The target is a thioredoxin family protein from Terrimonas ferruginea.

Target sequence: MRTIICACLLWALPAWSQSAAFSDIMNNALKENKPVVISFSGSDWCLPCMRMHKEIFDTDRFRQATAGYGFYNADFPRRKKNMPAEAVRAVNDSLAARFNPEGKFPFTVVISPAGKLIHSWEGFPDSGIESFYATLQTIRNDYGK

Starting antibody Fv, numbered sequentially along each chain: VH: QVQLQQSGAELVKPGASVKLSCKASGYTFTNYHLYWVKQRPGQGLEWIGEINPGNGNTNFNEKFKSKATLTVDKSSSTAYMQLSSLTSEDSAVYYCTRLPPDSYWGQGTLVTVSA VL: DIQMTQSPASLSVSVGETVTITCRASENIVKLLAWYQQKQGKSPQLLVYAADNLNDGVPSRFSGSGSGTQYSLKINSLQSEDFGSYYCQHYFFPPWTFGGGTKLEIK

Predicted structure:
């Protein structure tokens, strides 16, 4: 069996790898009355951010816990080749100025569909992982459905 | 069809309070925020505040935080705004509305504050 | 607070002309911007949301555009029913301020 065929199929799908724009996430959140999680990350330098994505954001538990949420990752890479498009950087800078003015990484916030800060977490929630998920459930129960 | 039916015009004296109503129909009342907007004659529009009818949580423009109180009655699908300590600056048309993208506006309630 | 600067304050034009109304935000509002039309004695009506999405039932001669801090409403081939006042509003972070308005009058 040629495993290269599977690799070639994966290699042929680069055009599908786009994230929803923050404005699209917020307009959907308003329409559906959903809170939004914003993650402030440094994808190519922030080791605790990489751990946060691997152990929380990329898990089935997190997907289930945030099924009634919008999710936006505001990435702040340091390597030139990893920089997002200028328009995306401008959005991420605006979000950080409002919600992460001290420039903490990782930093995670929940905002209402109307853009009001509901909750924030500084760093990886080592001893607070169950509290982290309990808080997400409590917030979700306050919204709409 | 979505409708926001507001209460009738009010003529009130300075220092009094008034309670305006906004009755919603044609949608699930508790699923959408409502907000209130003020328009003085010859002036633009000012956002007063919002309420989540599902849980009663409110958010206000700081300018109106001590002036306006927002409540809901879920059983009648009705939102209320109480304006307190009325002055001539409070004479305006007041609208209730839903947020974009699904924006709907009430017909407005004229409040006149006169000695 | 995010300030919205709308221009012009008034405009006198003829039926059939094309007009552009602009709104500038004091900071990036990430295309979370609405345009409203208000005819005299009536409540405002939504024309455009998310900067460039036409609301249901709005004629295609209306269009919105912009991003960041600069936004425009364009009316092509102006009709007699288009005269009235126009307002932009951001709905990014509270308070959700309105532009000062544009009165569109028949020449």

All structures and binding outcomes here are computed predictions, not laboratory measurements.

## Candidate 1

In CDR-L3, light F92 rests on target F22 and L95, and light F93 on target R98, F99 and G115. Would light F92R/F93E be worth keeping?

No, predicted binding declines sharply, and no reliable bound arrangement emerges. Charges probably suit this largely hydrophobic patch poorly, though neither edit can be blamed alone.

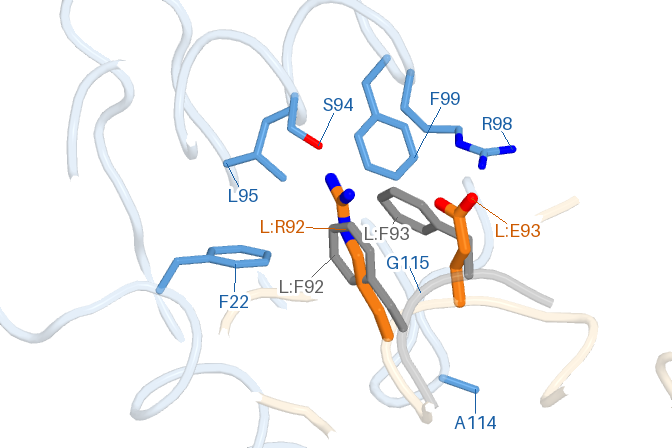
Light F92R/F93E overlaid on the parent pose near target F22, L95, R98 and F99, with old side chains gray, new ones orange and target residues blue. Here and below, any dashes link polar atoms that lie close in one sampled model; the description keeps to bonds found in a majority of the models.

## Candidate 2

Heavy Y32 in CDR-H1 grazes target K31, while light F92 meets target F22 and L95. How would affinity compare with heavy Y32N and light F92L?

Predicted affinity is far lower, and the binder cannot be placed with confidence. Losing aromatic surface at either position may be responsible.

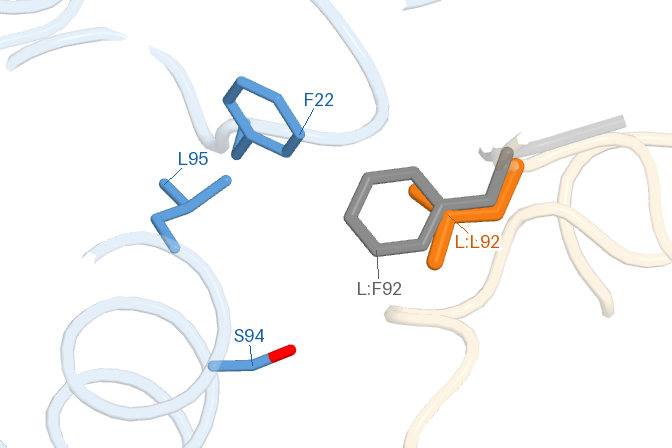
Light F92L near target F22, S94 and L95.

## Candidate 3

Light F93 lies against target R98, F99 and G115. Is light F93V harmful or helpful to the complex?

It is predicted to be very helpful, and joins the parent sequence. Valine retains contact with target R98, while heavy Y32 and D102 settle against target K31 and heavy P101 against target N27. A smaller nonpolar side chain may let the heavy chain sit closer.

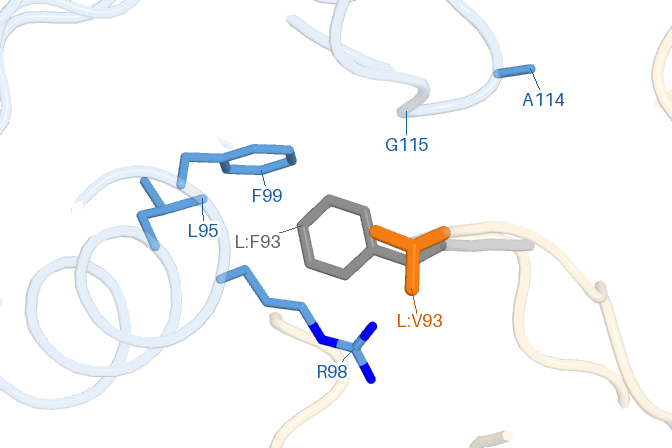
Light F93V near target R98, F99 and G115.

## Candidate 4

Heavy P100 in CDR-H3 only brushes target N27 and L30. If heavy P100D were adopted, would it be worth keeping?

No, predicted binding declines. The binder takes a different pose, with aspartate hydrogen-bonding to target S112 and touching target K116 and I118. Proline's rigidity may support a more favorable loop shape.

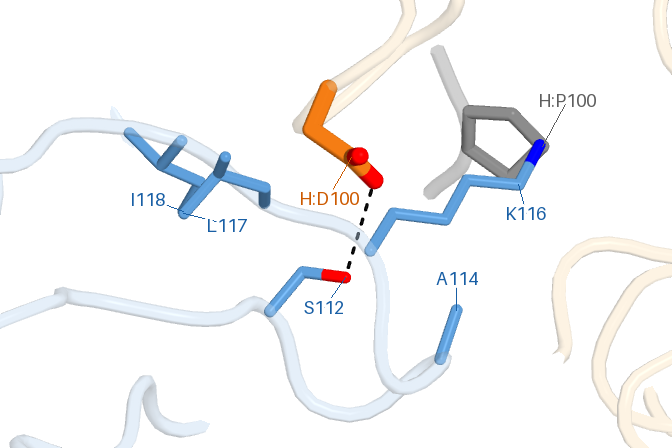
Heavy P100D near target S112, K116 and I118, with the parent overlaid on the new pose.

## Candidate 5

Light V93 sits against target R98. Imagine a version differing only by light V93T: how would its affinity compare?

Computed affinity is lower, although threonine hydrogen-bonds to target R98 and adds contact with target G115. The two side chains are similar in size, suggesting that this site prefers a nonpolar group to a hydroxyl.

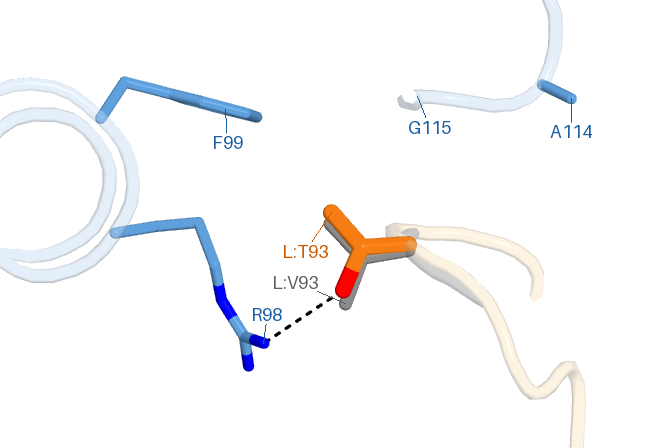
Light V93T near target R98, F99 and G115.

## Candidate 6

Heavy N31 in CDR-H1 makes a backbone hydrogen bond to target N33, and light A50 in CDR-L2 skims target N27. Is heavy N31S with light A50P harmful or helpful?

The pair is predicted to be very harmful, leaving the pose uncertain. Proline might distort CDR-L2, but its effect cannot be separated from the serine's.

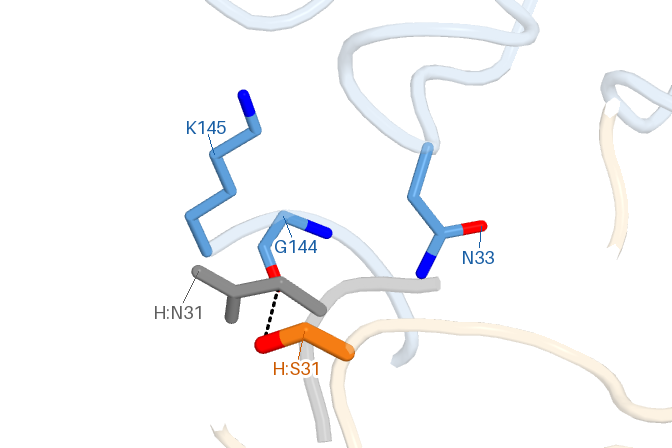
Heavy N31S near target N33, G144 and K145.

## Candidate 7

Light W96 in CDR-L3 covers target L30 and A114 and hydrogen-bonds to the latter's backbone. Would light W96L be worth keeping?

No, modelled binding falls steeply. Leucine makes no lasting contact, and heavy-chain interactions with target N27, K31 and D142 are lost too. Tryptophan's broad ring and NH donor, both absent from leucine, probably anchor the wider interface.

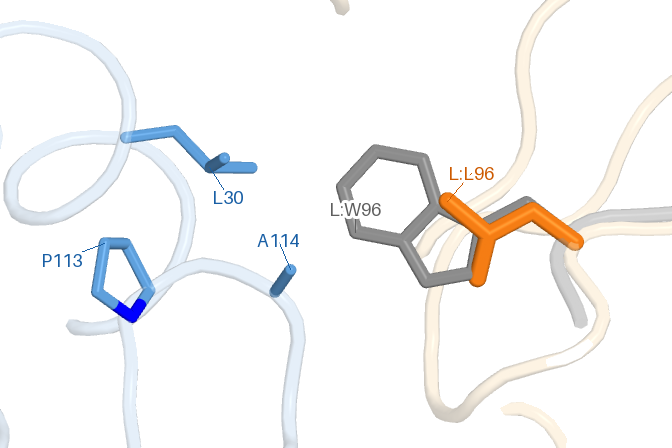
Light W96L near target L30, P113 and A114.

## Candidate 8

Heavy Y32 contacts target K31 and bonds to its backbone. Light L32 in CDR-L1 meets target S23 and M26, while light Y91 in CDR-L3 hydrogen-bonds to target N27 and leans on target L30. How would affinity compare with heavy Y32F and light L32V/Y91R?

Predicted affinity is much lower. Phenylalanine and arginine merely graze the target, without those hydrogen bonds, and valine loses target M26. New contacts from light Y49 and P94 apparently cannot compensate, though each edit's share is unknown.

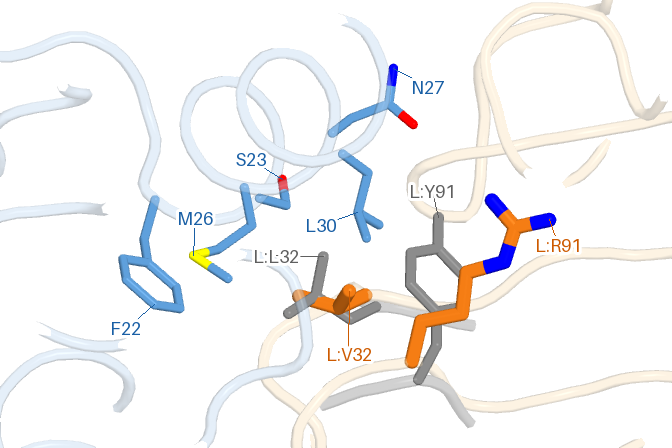
Light L32V/Y91R near target S23, M26, N27 and L30.

## Candidate 9

Heavy D102 in CDR-H3 lies against target K31. Is heavy D102F harmful or helpful?

It is computed to be harmful. Phenylalanine finds no steady partner, and heavy Y32 and P101 lose packing, although contacts with target K116 appear elsewhere. A small polar residue likely suits the neighborhood of target K31 better.

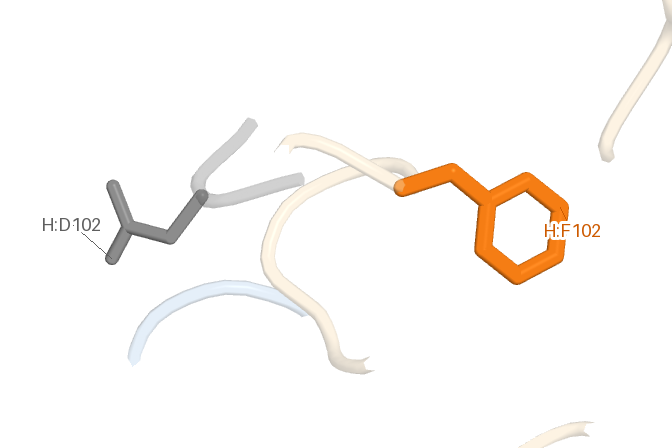
Heavy D102F with the parent overlaid on the new pose and no target residue close enough to draw.

## Candidate 10

Heavy Y32 rests along target K31 and hydrogen-bonds to its backbone. Would heavy Y32E be worth adopting?

No, predicted binding declines greatly. Glutamate only brushes target L30 and K31. An opposite charge near the lysine seems a poor substitute for tyrosine's ring and hydroxyl.

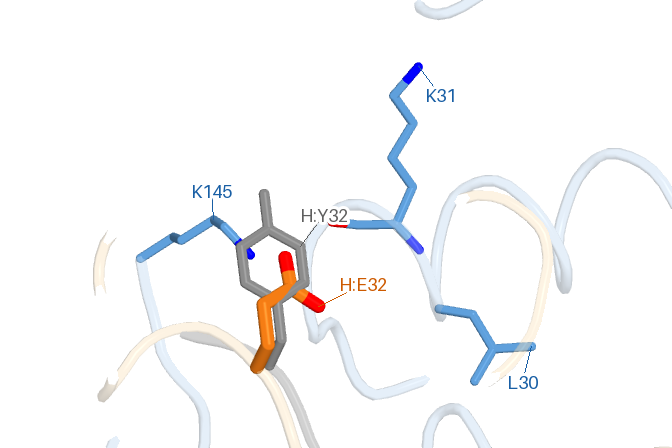
Heavy Y32E near target L30, K31 and K145.

## Candidate 11

Light Y49, a framework residue, makes glancing contact with target N27. How would a version with light Y49Q compare in affinity?

Expected affinity is far lower, with no dependable pose. So faint a contact does not explain the loss; the ring may support neighboring loops.

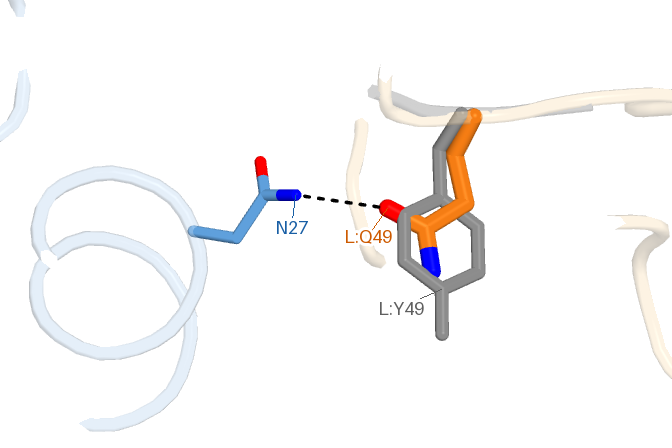
Light Y49Q near target N27.

## Candidate 12

Heavy G54 in CDR-H2 has no stable target contact, while heavy D102 meets target K31. Is heavy G54K/D102N harmful or helpful?

It is predicted to help, and both edits enter the parent sequence. Lysine lies against target D142 and Y143 and hydrogen-bonds to the backbones of target Y143 and G144. Asparagine scarcely reaches target K31, and heavy Y32 switches from that residue to target K145. The new hold on the target's C-terminus plausibly explains the gain, but neither edit is tested alone.

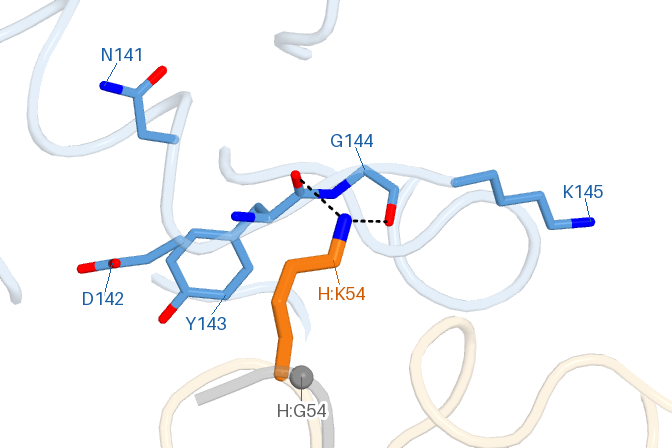
Heavy G54K near target D142, Y143, G144 and K145.

## Candidate 13

Heavy L99 in CDR-H3 touches target L30. Would heavy L99P be worth keeping?

Not especially; predicted binding barely changes, so the parent sequence stays. Proline also touches target L30, suggesting that either nonpolar side chain suffices.

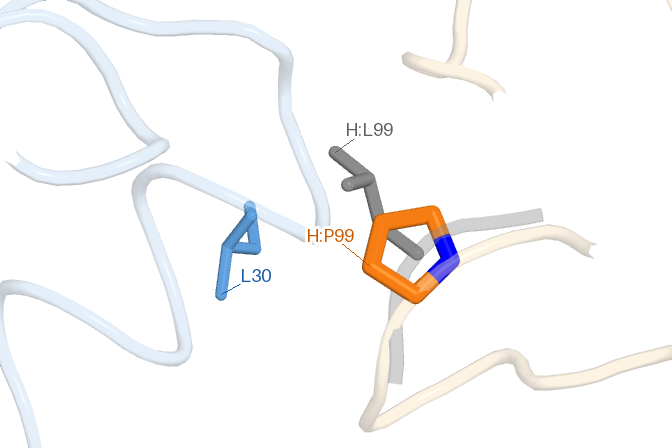
Heavy L99P near target L30.

## Candidate 14

Heavy N55 in CDR-H2 contacts target D142, heavy L99 meets target L30, and heavy N102 grazes target K31. How would affinity compare with heavy N55S/L99P/N102D?

Predicted affinity is higher, and all three edits carry forward. Each position keeps its partner. Elsewhere, heavy T30 gains a backbone hydrogen bond to target N33, heavy H33 meets target P113, and light P94 meets target A114, while heavy Y32 loses its bond to target K145. The loops may settle better together, but no single edit can take the credit.

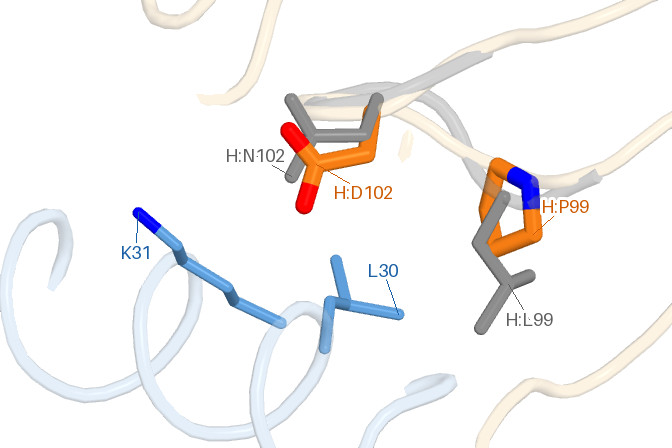
Heavy L99P/N102D near target L30 and K31.

## Candidate 15

Heavy K54 engages target D142 through G144, heavy S55 touches target D142, and light V93 rests on target R98 and F99. Is heavy K54G/S55N with light V93T harmful or helpful?

It is predicted to be harmful, so the parent sequence stands. Glycine gives up the lysine's contacts and threonine loses target F99. These losses probably outweigh asparagine's new hydrogen bond to target D142.

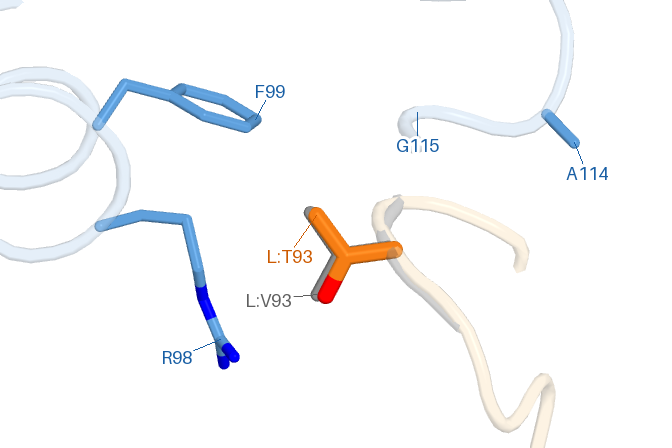
Light V93T near target R98, F99, A114 and G115.

## What the target favors

Candidate 14 is the best design, predicted to bind far better than the start. It carries heavy G54K/N55S/L99P and light F93V.

Final sequence: VH: QVQLQQSGAELVKPGASVKLSCKASGYTFTNYHLYWVKQRPGQGLEWIGEINPKSGNTNFNEKFKSKATLTVDKSSSTAYMQLSSLTSEDSAVYYCTRPPPDSYWGQGTLVTVSA VL: DIQMTQSPASLSVSVGETVTITCRASENIVKLLAWYQQKQGKSPQLLVYAADNLNDGVPSRFSGSGSGTQYSLKINSLQSEDFGSYYCQHYFVPPWTFGGGTKLEIK

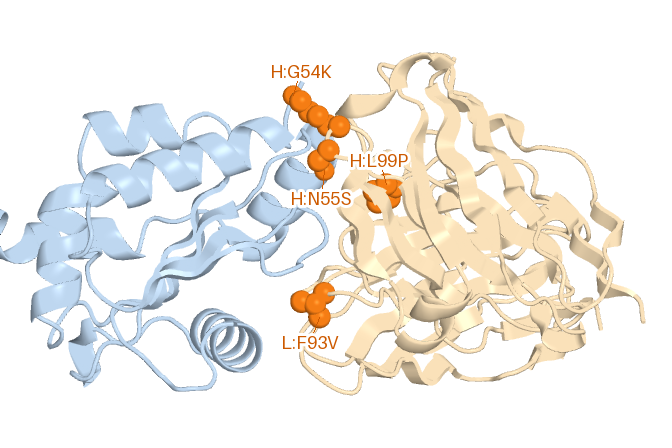
The final complex, with the target pale blue, the binder pale orange and side chains that differ from the start as orange spheres.

The predictions favor an aromatic CDR-L3 core: light Y91 on target N27 and L30, light F92 on target F22 and L95, and light W96 on target L30 and A114. Of these, only the tryptophan is tested alone. Nearby, light V30 and L32 add hydrophobic packing, and light E27 forms a salt bridge with target R98. Light position 93 does best small and nonpolar, with valine ahead of phenylalanine and threonine.

On the heavy chain, the predictions favor proline at 100, a small polar residue at 102, and either leucine or proline at 99. Lysine at 54 and serine at 55 engage the target's C-terminus, though their support comes from combined edits. The computed outcomes argue against charging the hydrophobic core, stripping the rings from heavy Y32 or light Y49, or assuming that an added hydrogen bond means tighter binding.